# Shaping a minibinder for an archaeal Mrr domain protein

The starting design is an 87-residue helical minibinder that lays its third helix across its target, a type IV restriction endonuclease Mrr domain-containing protein from Archaea. Every complex described here is a computed model, and every binding outcome is a prediction drawn from those models.

Target: MSFVEKTLTDLAKHVFSEKYEFIKGPHKFKGNSGKSWTFDAIVKTKLNTFGLFIRDWKREISITQLRQLHKACIDTNIQGGIMVCNITTDFSREYSTQFGIQLLSRGHLISTLKRRQFQNDF

Starting binder: SAAERAHKRLARSLAERVRRLYEAFRREARRLGADSSRIERDYRELMRHFERVAENGPPTPGGAFSLVYEYDSMVDLIKYGFALLRQ

The predicted pose of the binder on its target:
Amino acid sequence: MSFVEKTLTDLAKHVFSEKYEFIKGPHKFKGNSGKSWTFDAIVKTKLNTFGLFIRDWKREISITQLRQLHKACIDTNIQGGIMVCNITTDFSREYSTQFGIQLLSRGHLISTLKRRQFQNDF
Amino acid sequence: SAAERAHKRLARSLAERVRRLYEAFRREARRLGADSSRIERDYRELMRHFERVAENGPPTPGGAFSLVYEYDSMVDLIKYGFALLRQ
């Protein structure tokens, strides 16, 4: 299977659906502030609900986008944020770790799926 | 709070499970004379993360949940390590 042609949304769906419920968006939530936030997907586990921002951009993910995801989760009482993007940096990884955002790159998603495929064939 | 304490306990429990699984991988790699260092950086990084959460709690309400995803991901990575040993 070629993962290179898949969208970030499709990759995320494959990664999360194995063990969790993946609900493709858009999902609009009104925050406590009155602001409306849109998550591109929702991931549900037994314990919690995650909100996903999916940014299929060729540039590095910005701190501004990570800050928006953090604010969205706080304002909507979504229990955690997952940022899915193509390119990360040491800076974006440090920010996401500090603020409890799960930051997943296209490379991470593809590697995860390839390892699962190898493991299952062997 | 009760939720924060529960998250700290979960972090400790998941860390212990990962540590035991990783040590099993290292023993098997050593028995086979194989290089066990391939996933070591990922393991060490995860253990530092779990330790931070176990000690300080999650930095935000949403941060607590990534523990399960990180645990599941590390278990998958260790299983991949075992598969490589059998190659």
């Amino acid at each position: 299977m070629s993962f290179v042609e898949k969208t970030l949304t499709d990759l995320a769906k494959h990664v999360f659906s194995e063990k969790y419920e993946f609900i493709k968006g858009p999902h609009k939530f009104k925050g406590n502030s009155g602001k409306s936030w849109t998550f591109d997907a929702i991931v549900k586990t037994k314990l919690n609900t995650f909100g996903l921002f999916i940014r299929d951009w060729k540039r590095e993910i910005s701190i501004t986008q990570l800050r928006q995801l953090h604010k969205a989760c706080i304002d909507t009482n979504i229990q955690g944020g997952i940022m899915v993007c193509n390119i990360t940096t040491d800076f974006s990884r440090e920010y996401s770790t500090q603020f409890g955002i799960q930051l997943l790159s296209r490379g991470h998603l593809i590697s995860t799926l390839k390892r699962r495929q190898f493991q299952n064939d062997f | 709070s009760a939720a924060e304490r529960a998250h700290k306990r979960l972090a400790r429990s998941l860390a212990e499970r990962v540590r035991r699984l990783y040590e099993a991988f290292r023993r098997e790699a050593r028995r086979l004379g194989a290089d066990s260092s391939r996933i070591e950086r990922d393991y060490r990084e995860l253990m530092r993360h779990f330790e931070r959460v176990a000690e300080n709690g999650p930095p935000t309400p949403g941060g607590a949940f990534s523990l399960v995803y990180e645990y599941d991901s590390m278990v998958d990575l260790i299983k991949y390590g075992f598969a490589l040993l059998r190659q």

Early in that helix, binder F65 rests against target T45 and F50. Binder Y69 nestles among target F16, Y20, Q102 and L104 and hydrogen-bonds to H108. Farther along, binder D76 forms salt bridges with target K19 and R116, while binder Y80, A83 and L84 gather around target F118.

Each candidate is made from, and compared with, the best design so far, called the baseline.

## 1. G63→Q and K79→S

Together, G63→Q and K79→S leave predicted binding about the same. The new glutamine in helix 3 lies against target G100 and hydrogen-bonds to the backbone of target T97, where glycine offered little contact. Binder position 79 only grazes target Q119 either way. The extra contacts bring no evident net benefit, and neither substitution is kept.

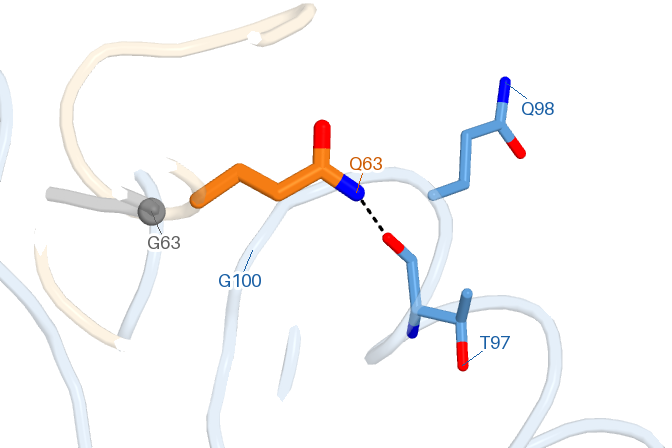
G63→Q near target T97, Q98 and G100, with the old side chain gray, the new one orange and target residues blue. Throughout, dashed lines are the polar contacts of just the one model drawn; the discussion ignores those that don't recur across predictions.

## 2. E70→D and L77→V

The pair E70→D and L77→V is predicted to improve binding. Both shorten a helix 3 side chain while preserving its role: the acid still hydrogen-bonds to target Q102, and the hydrophobic residue still meets target R115. Binder F65 also gains contact with target V43. Shorter side chains may let the helix settle more comfortably, though neither can be credited alone. Both enter the baseline.

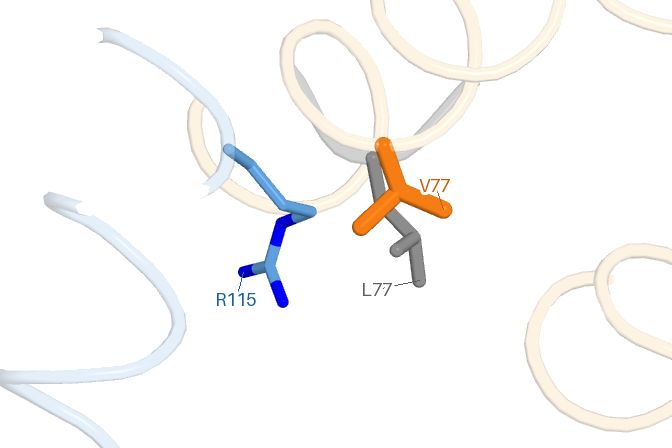
L77→V beside target R115.

## 3. Y69→L

Y69→L is predicted to impair binding severely. The tyrosine touches target F16, Q102, L104 and H108 and hydrogen-bonds to that histidine; with leucine, the binder cannot be placed reliably. Leucine lacks both the broad ring and the hydroxyl, suggesting that hydrophobicity alone is insufficient here. Tyrosine stays.

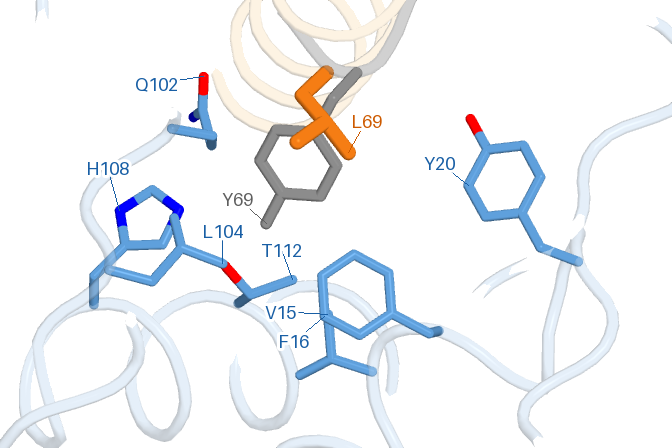
Y69→L among target F16, Q102, L104 and H108.

## 4. G57→A

With G57→A, binding is predicted to improve greatly. In the loop before helix 3, glycine has no stable target partner, and alanine merely brushes target T97. Elsewhere, binder P58 now meets target F99, and binder D42 forms a salt bridge with target R115. There are apparent costs too: binder R52 approaches the like-charged target R93, and binder D72 and D76 lose polar links to target Y20 and K19, respectively.

Alanine's own contact hardly explains the gain. It may restrict the flexible loop and so favor a better seating of the binder. A57 joins the baseline.

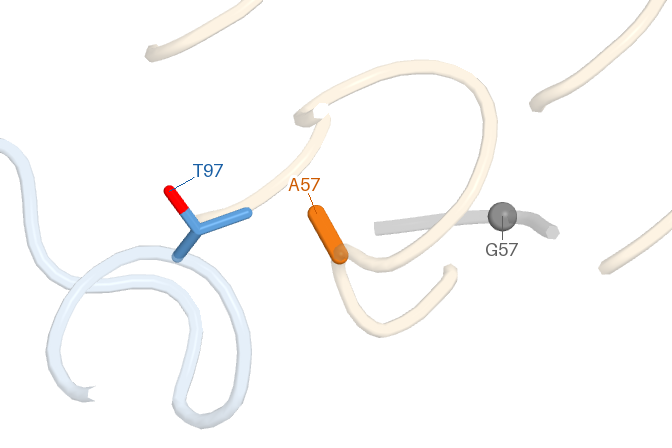
G57→A near target T97, with the old binder laid onto the new pose.

## 5. K79→E and Y80→F

Predicted binding holds steady with K79→E and Y80→F. Binder position 79 remains at the fringe of target Q119, and phenylalanine covers target R115 and F118 as tyrosine did, so this hydroxyl looks dispensable. Binder D42 loses its salt bridge, suggesting that the bridge is not essential either. The baseline is unchanged.

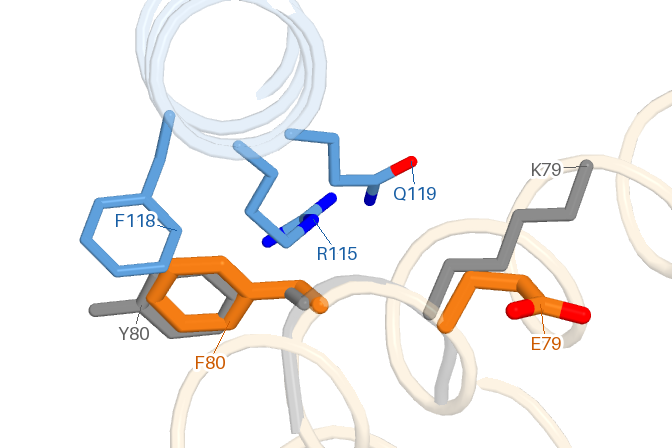
K79→E and Y80→F beside target R115, F118 and Q119.

## 6. S73→Y and A83→I

Combining S73→Y and A83→I is predicted to impair binding. Midway along helix 3, tyrosine presses against target H108 and R115, where serine scarcely reached H108. Isoleucine keeps alanine's contact with target Q119 but loses F118, and binder D72 parts from target K19. The added bulk may shift the helix, although the two effects cannot be separated. Both substitutions are dropped.

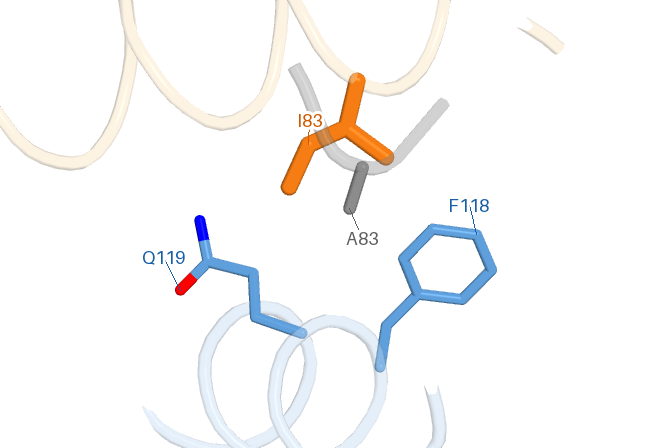
A83→I beside target F118 and Q119.

## 7. F65→Q and D76→L

F65→Q with D76→L is predicted to impair binding sharply. In the baseline, binder F65 fills a largely hydrophobic pocket formed by target F16, Y20, T45, F50, I82 and Q102. Binder D76 pairs with target R116, though it also lies near the acidic target E18. The candidate has no dependable bound arrangement, perhaps because glutamine is too polar for the pocket, leucine cannot form a salt bridge, or both. It is set aside.

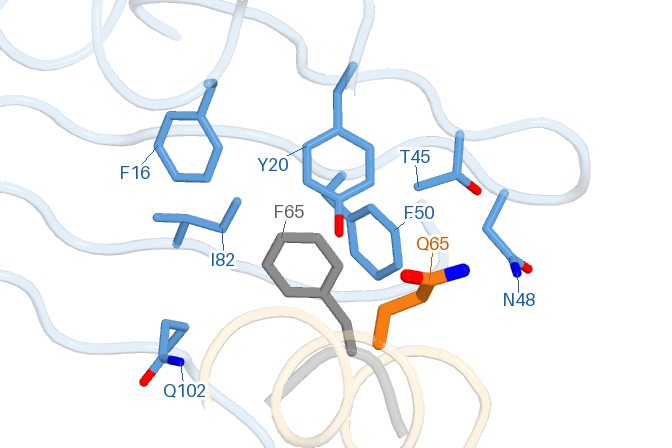
F65→Q laid onto the earlier pose, among target F16, Y20, F50 and I82.

## 8. A57→L

On its own, A57→L is predicted to impair binding greatly. Leucine finds no lasting partner to replace alanine's light touch on target T97. Binder D42 loses its salt bridge, while binder G62 gains a backbone hydrogen bond to target Q79. These shifts do not explain so large a drop, but the loop may need a residue that is both small and less flexible than glycine. Alanine remains.

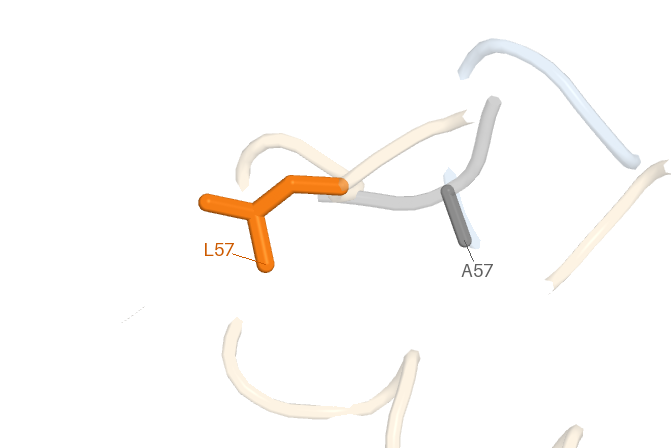
A57→L with the old binder laid onto the new pose and no target residue close enough to draw.

## 9. F65→I

F65→I is predicted to impair binding heavily. Of the pocket that surrounded phenylalanine, isoleucine reaches only target F50, and binder D70 loses its hydrogen bond to target Q102. A shorter, branched side chain apparently cannot span the space that the flat ring fills. The baseline keeps F65.

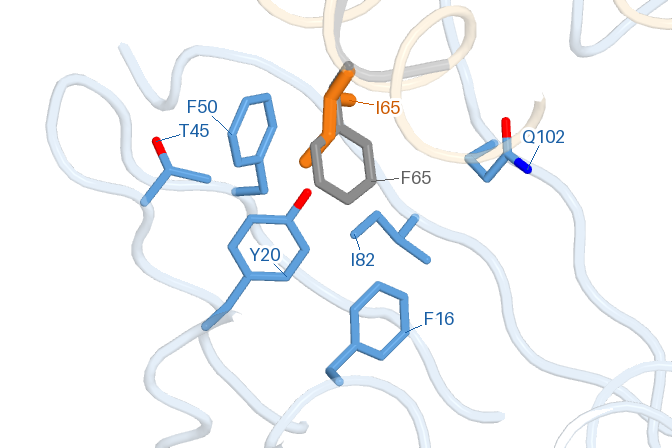
F65→I among target F16, Y20, F50, I82 and Q102.

## 10. F65→L and Y69→H

Introducing F65→L and Y69→H is predicted to impair binding severely. The original rings sit one helical turn apart and share target F16 and Q102; without them, no convincing complex emerges. Leucine is nonaromatic and histidine is smaller and more polar than tyrosine, so either could leave this patch poorly filled. Neither is carried forward.

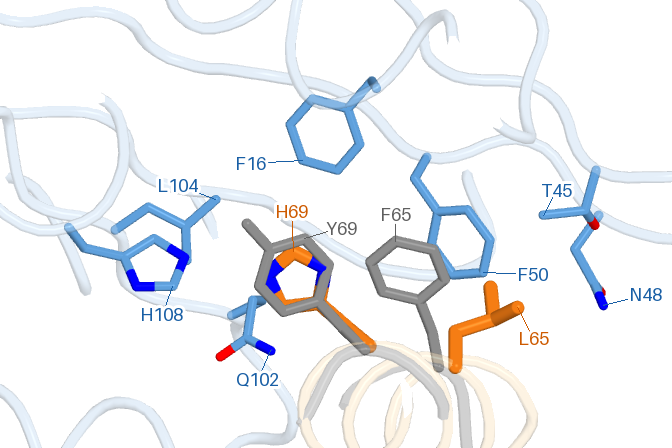
F65→L and Y69→H laid onto the earlier pose, near target F16, F50, Q102 and H108.

## 11. A57→L and L84→V

The candidate carrying A57→L and L84→V is predicted to bind far more weakly. The loop leucine again lacks a stable target contact, while valine near the end of helix 3 preserves the contact with target F118. Since A57→L fares badly alone, it could account for the loss, leaving valine's effect uncertain. The baseline stands.

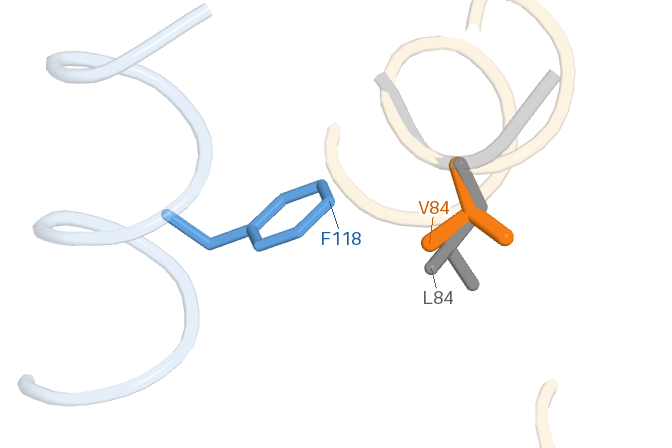
L84→V beside target F118.

## 12. P61→I and F65→V

Together, P61→I and F65→V are predicted to impair binding greatly. At the start of helix 3, isoleucine retains proline's contacts with target N48 and Q79 and adds F50. Valine, however, touches only target F50 in the phenylalanine pocket. An underfilled pocket would fit the F65→I result, though losing proline may also matter. Both are discarded.

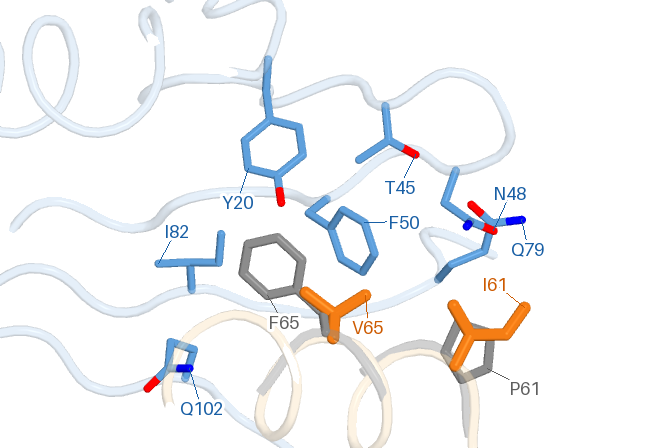
P61→I and F65→V near target N48, F50, Q79 and I82.

## 13. N56→D

N56→D makes little difference to predicted binding. At the end of helix 2, both side chains just skim target T97 and Q98, probably too loosely for the new charge to matter. Asparagine is retained.

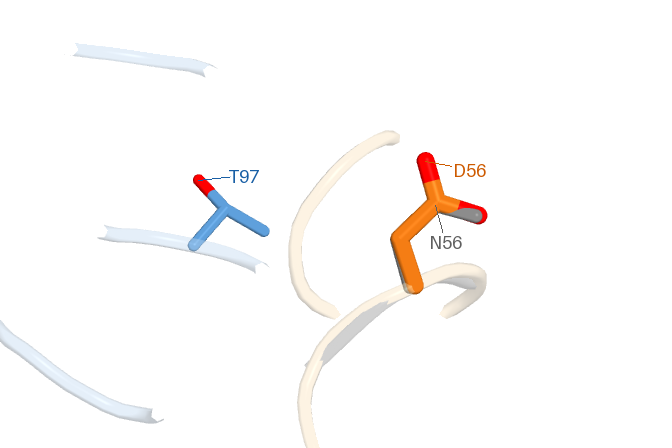
N56→D near target T97.

## 14. P58→F and G62→T

Pairing P58→F with G62→T is predicted to impair binding sharply. The baseline's loop proline rests on target F99 and G100, while its G62 lightly contacts target F50, Q79, G80 and G100. The candidate's placement is too uncertain to assign contacts. Removing proline may loosen the loop, and threonine may crowd a close approach to the target. Neither is adopted.

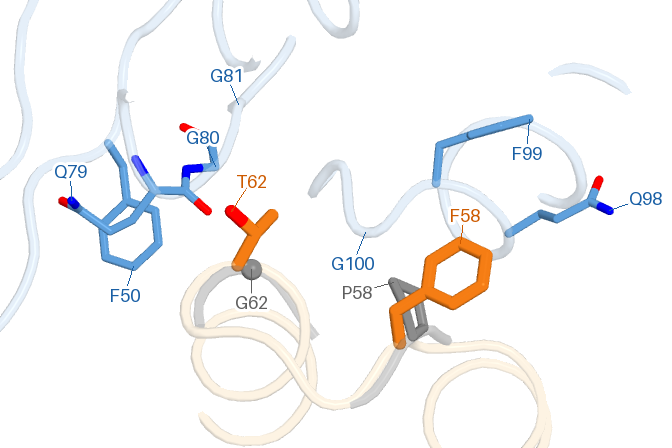
P58→F and G62→T laid onto the earlier pose, near target F50, Q79, F99 and G100.

## 15. P61→S and F65→Y

P61→S plus F65→Y is predicted to impair binding by a wide margin. Serine keeps target Q79 but loses N48. Tyrosine holds target F50, I82 and Q102 but gives up F16, Y20 and T45. The pocket may accommodate a hydroxyl poorly, or the helix may need its opening proline; this pair cannot distinguish the two. The baseline stays.

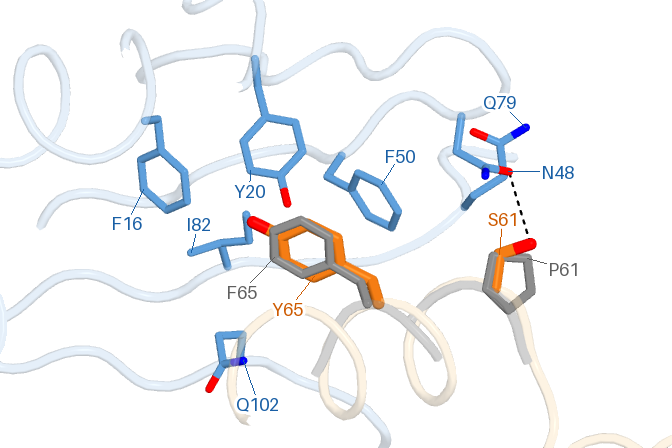
P61→S and F65→Y among target F16, Y20, N48, F50 and Q79.

## 16. D76→S and Y80→L

With D76→S and Y80→L, predicted binding is essentially unchanged. Serine trades the salt bridge to target R116 for a hydrogen bond to R115, and the backbone bond to target Q119 survives. Removing the charge near target E18 may offset the lost bridge. Leucine covers target R115 and F118 in tyrosine's place. Neither substitution is kept.

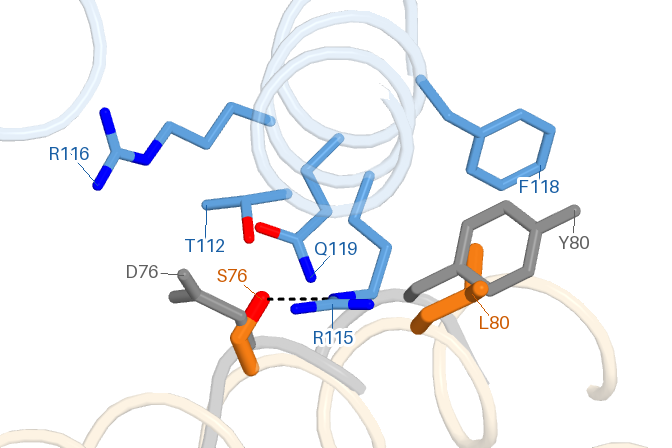
D76→S and Y80→L beside target R115, R116, F118 and Q119.

## What this target wants from a binder

The best design is candidate 4, which carries G57→A, E70→D and L77→V. Its interface is modeled with confidence, and it is predicted to bind far better than the start.

Final binder: SAAERAHKRLARSLAERVRRLYEAFRREARRLGADSSRIERDYRELMRHFERVAENAPPTPGGAFSLVYDYDSMVDVIKYGFALLRQ

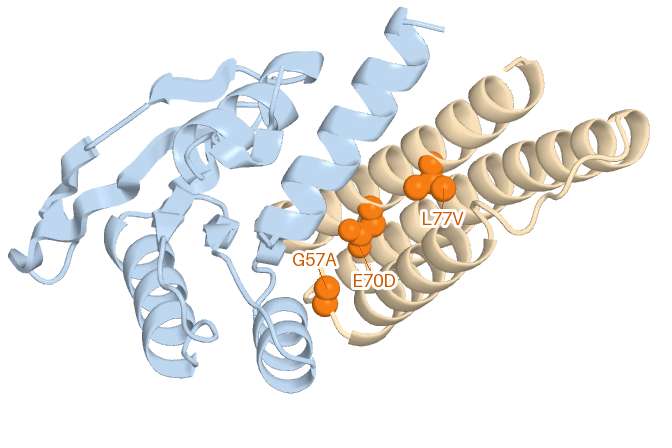
The final complex, with the target pale blue, the binder pale orange and side chains that differ from the start as orange spheres.

The predictions favor two aromatic anchors on the binder: phenylalanine at 65, in the pocket around target F16, Y20, F50 and I82, and tyrosine at 69, reaching target L104 and H108. Every candidate that replaces either fares far worse. They also favor alanine at binder position 57 over glycine or leucine and, as a pair, the compact D70 and V77 against target Q102 and R115.

Binder P58, P61 and G62 look worth preserving, and adding bulk at both 73 and 83 looks best avoided, though that evidence comes from paired substitutions. Binder positions 56, 63, 76, 79 and 80 tolerate the replacements tried, with either an aromatic ring or leucine serving at 80. Overall, the models favor keeping both anchors and making small adjustments around them.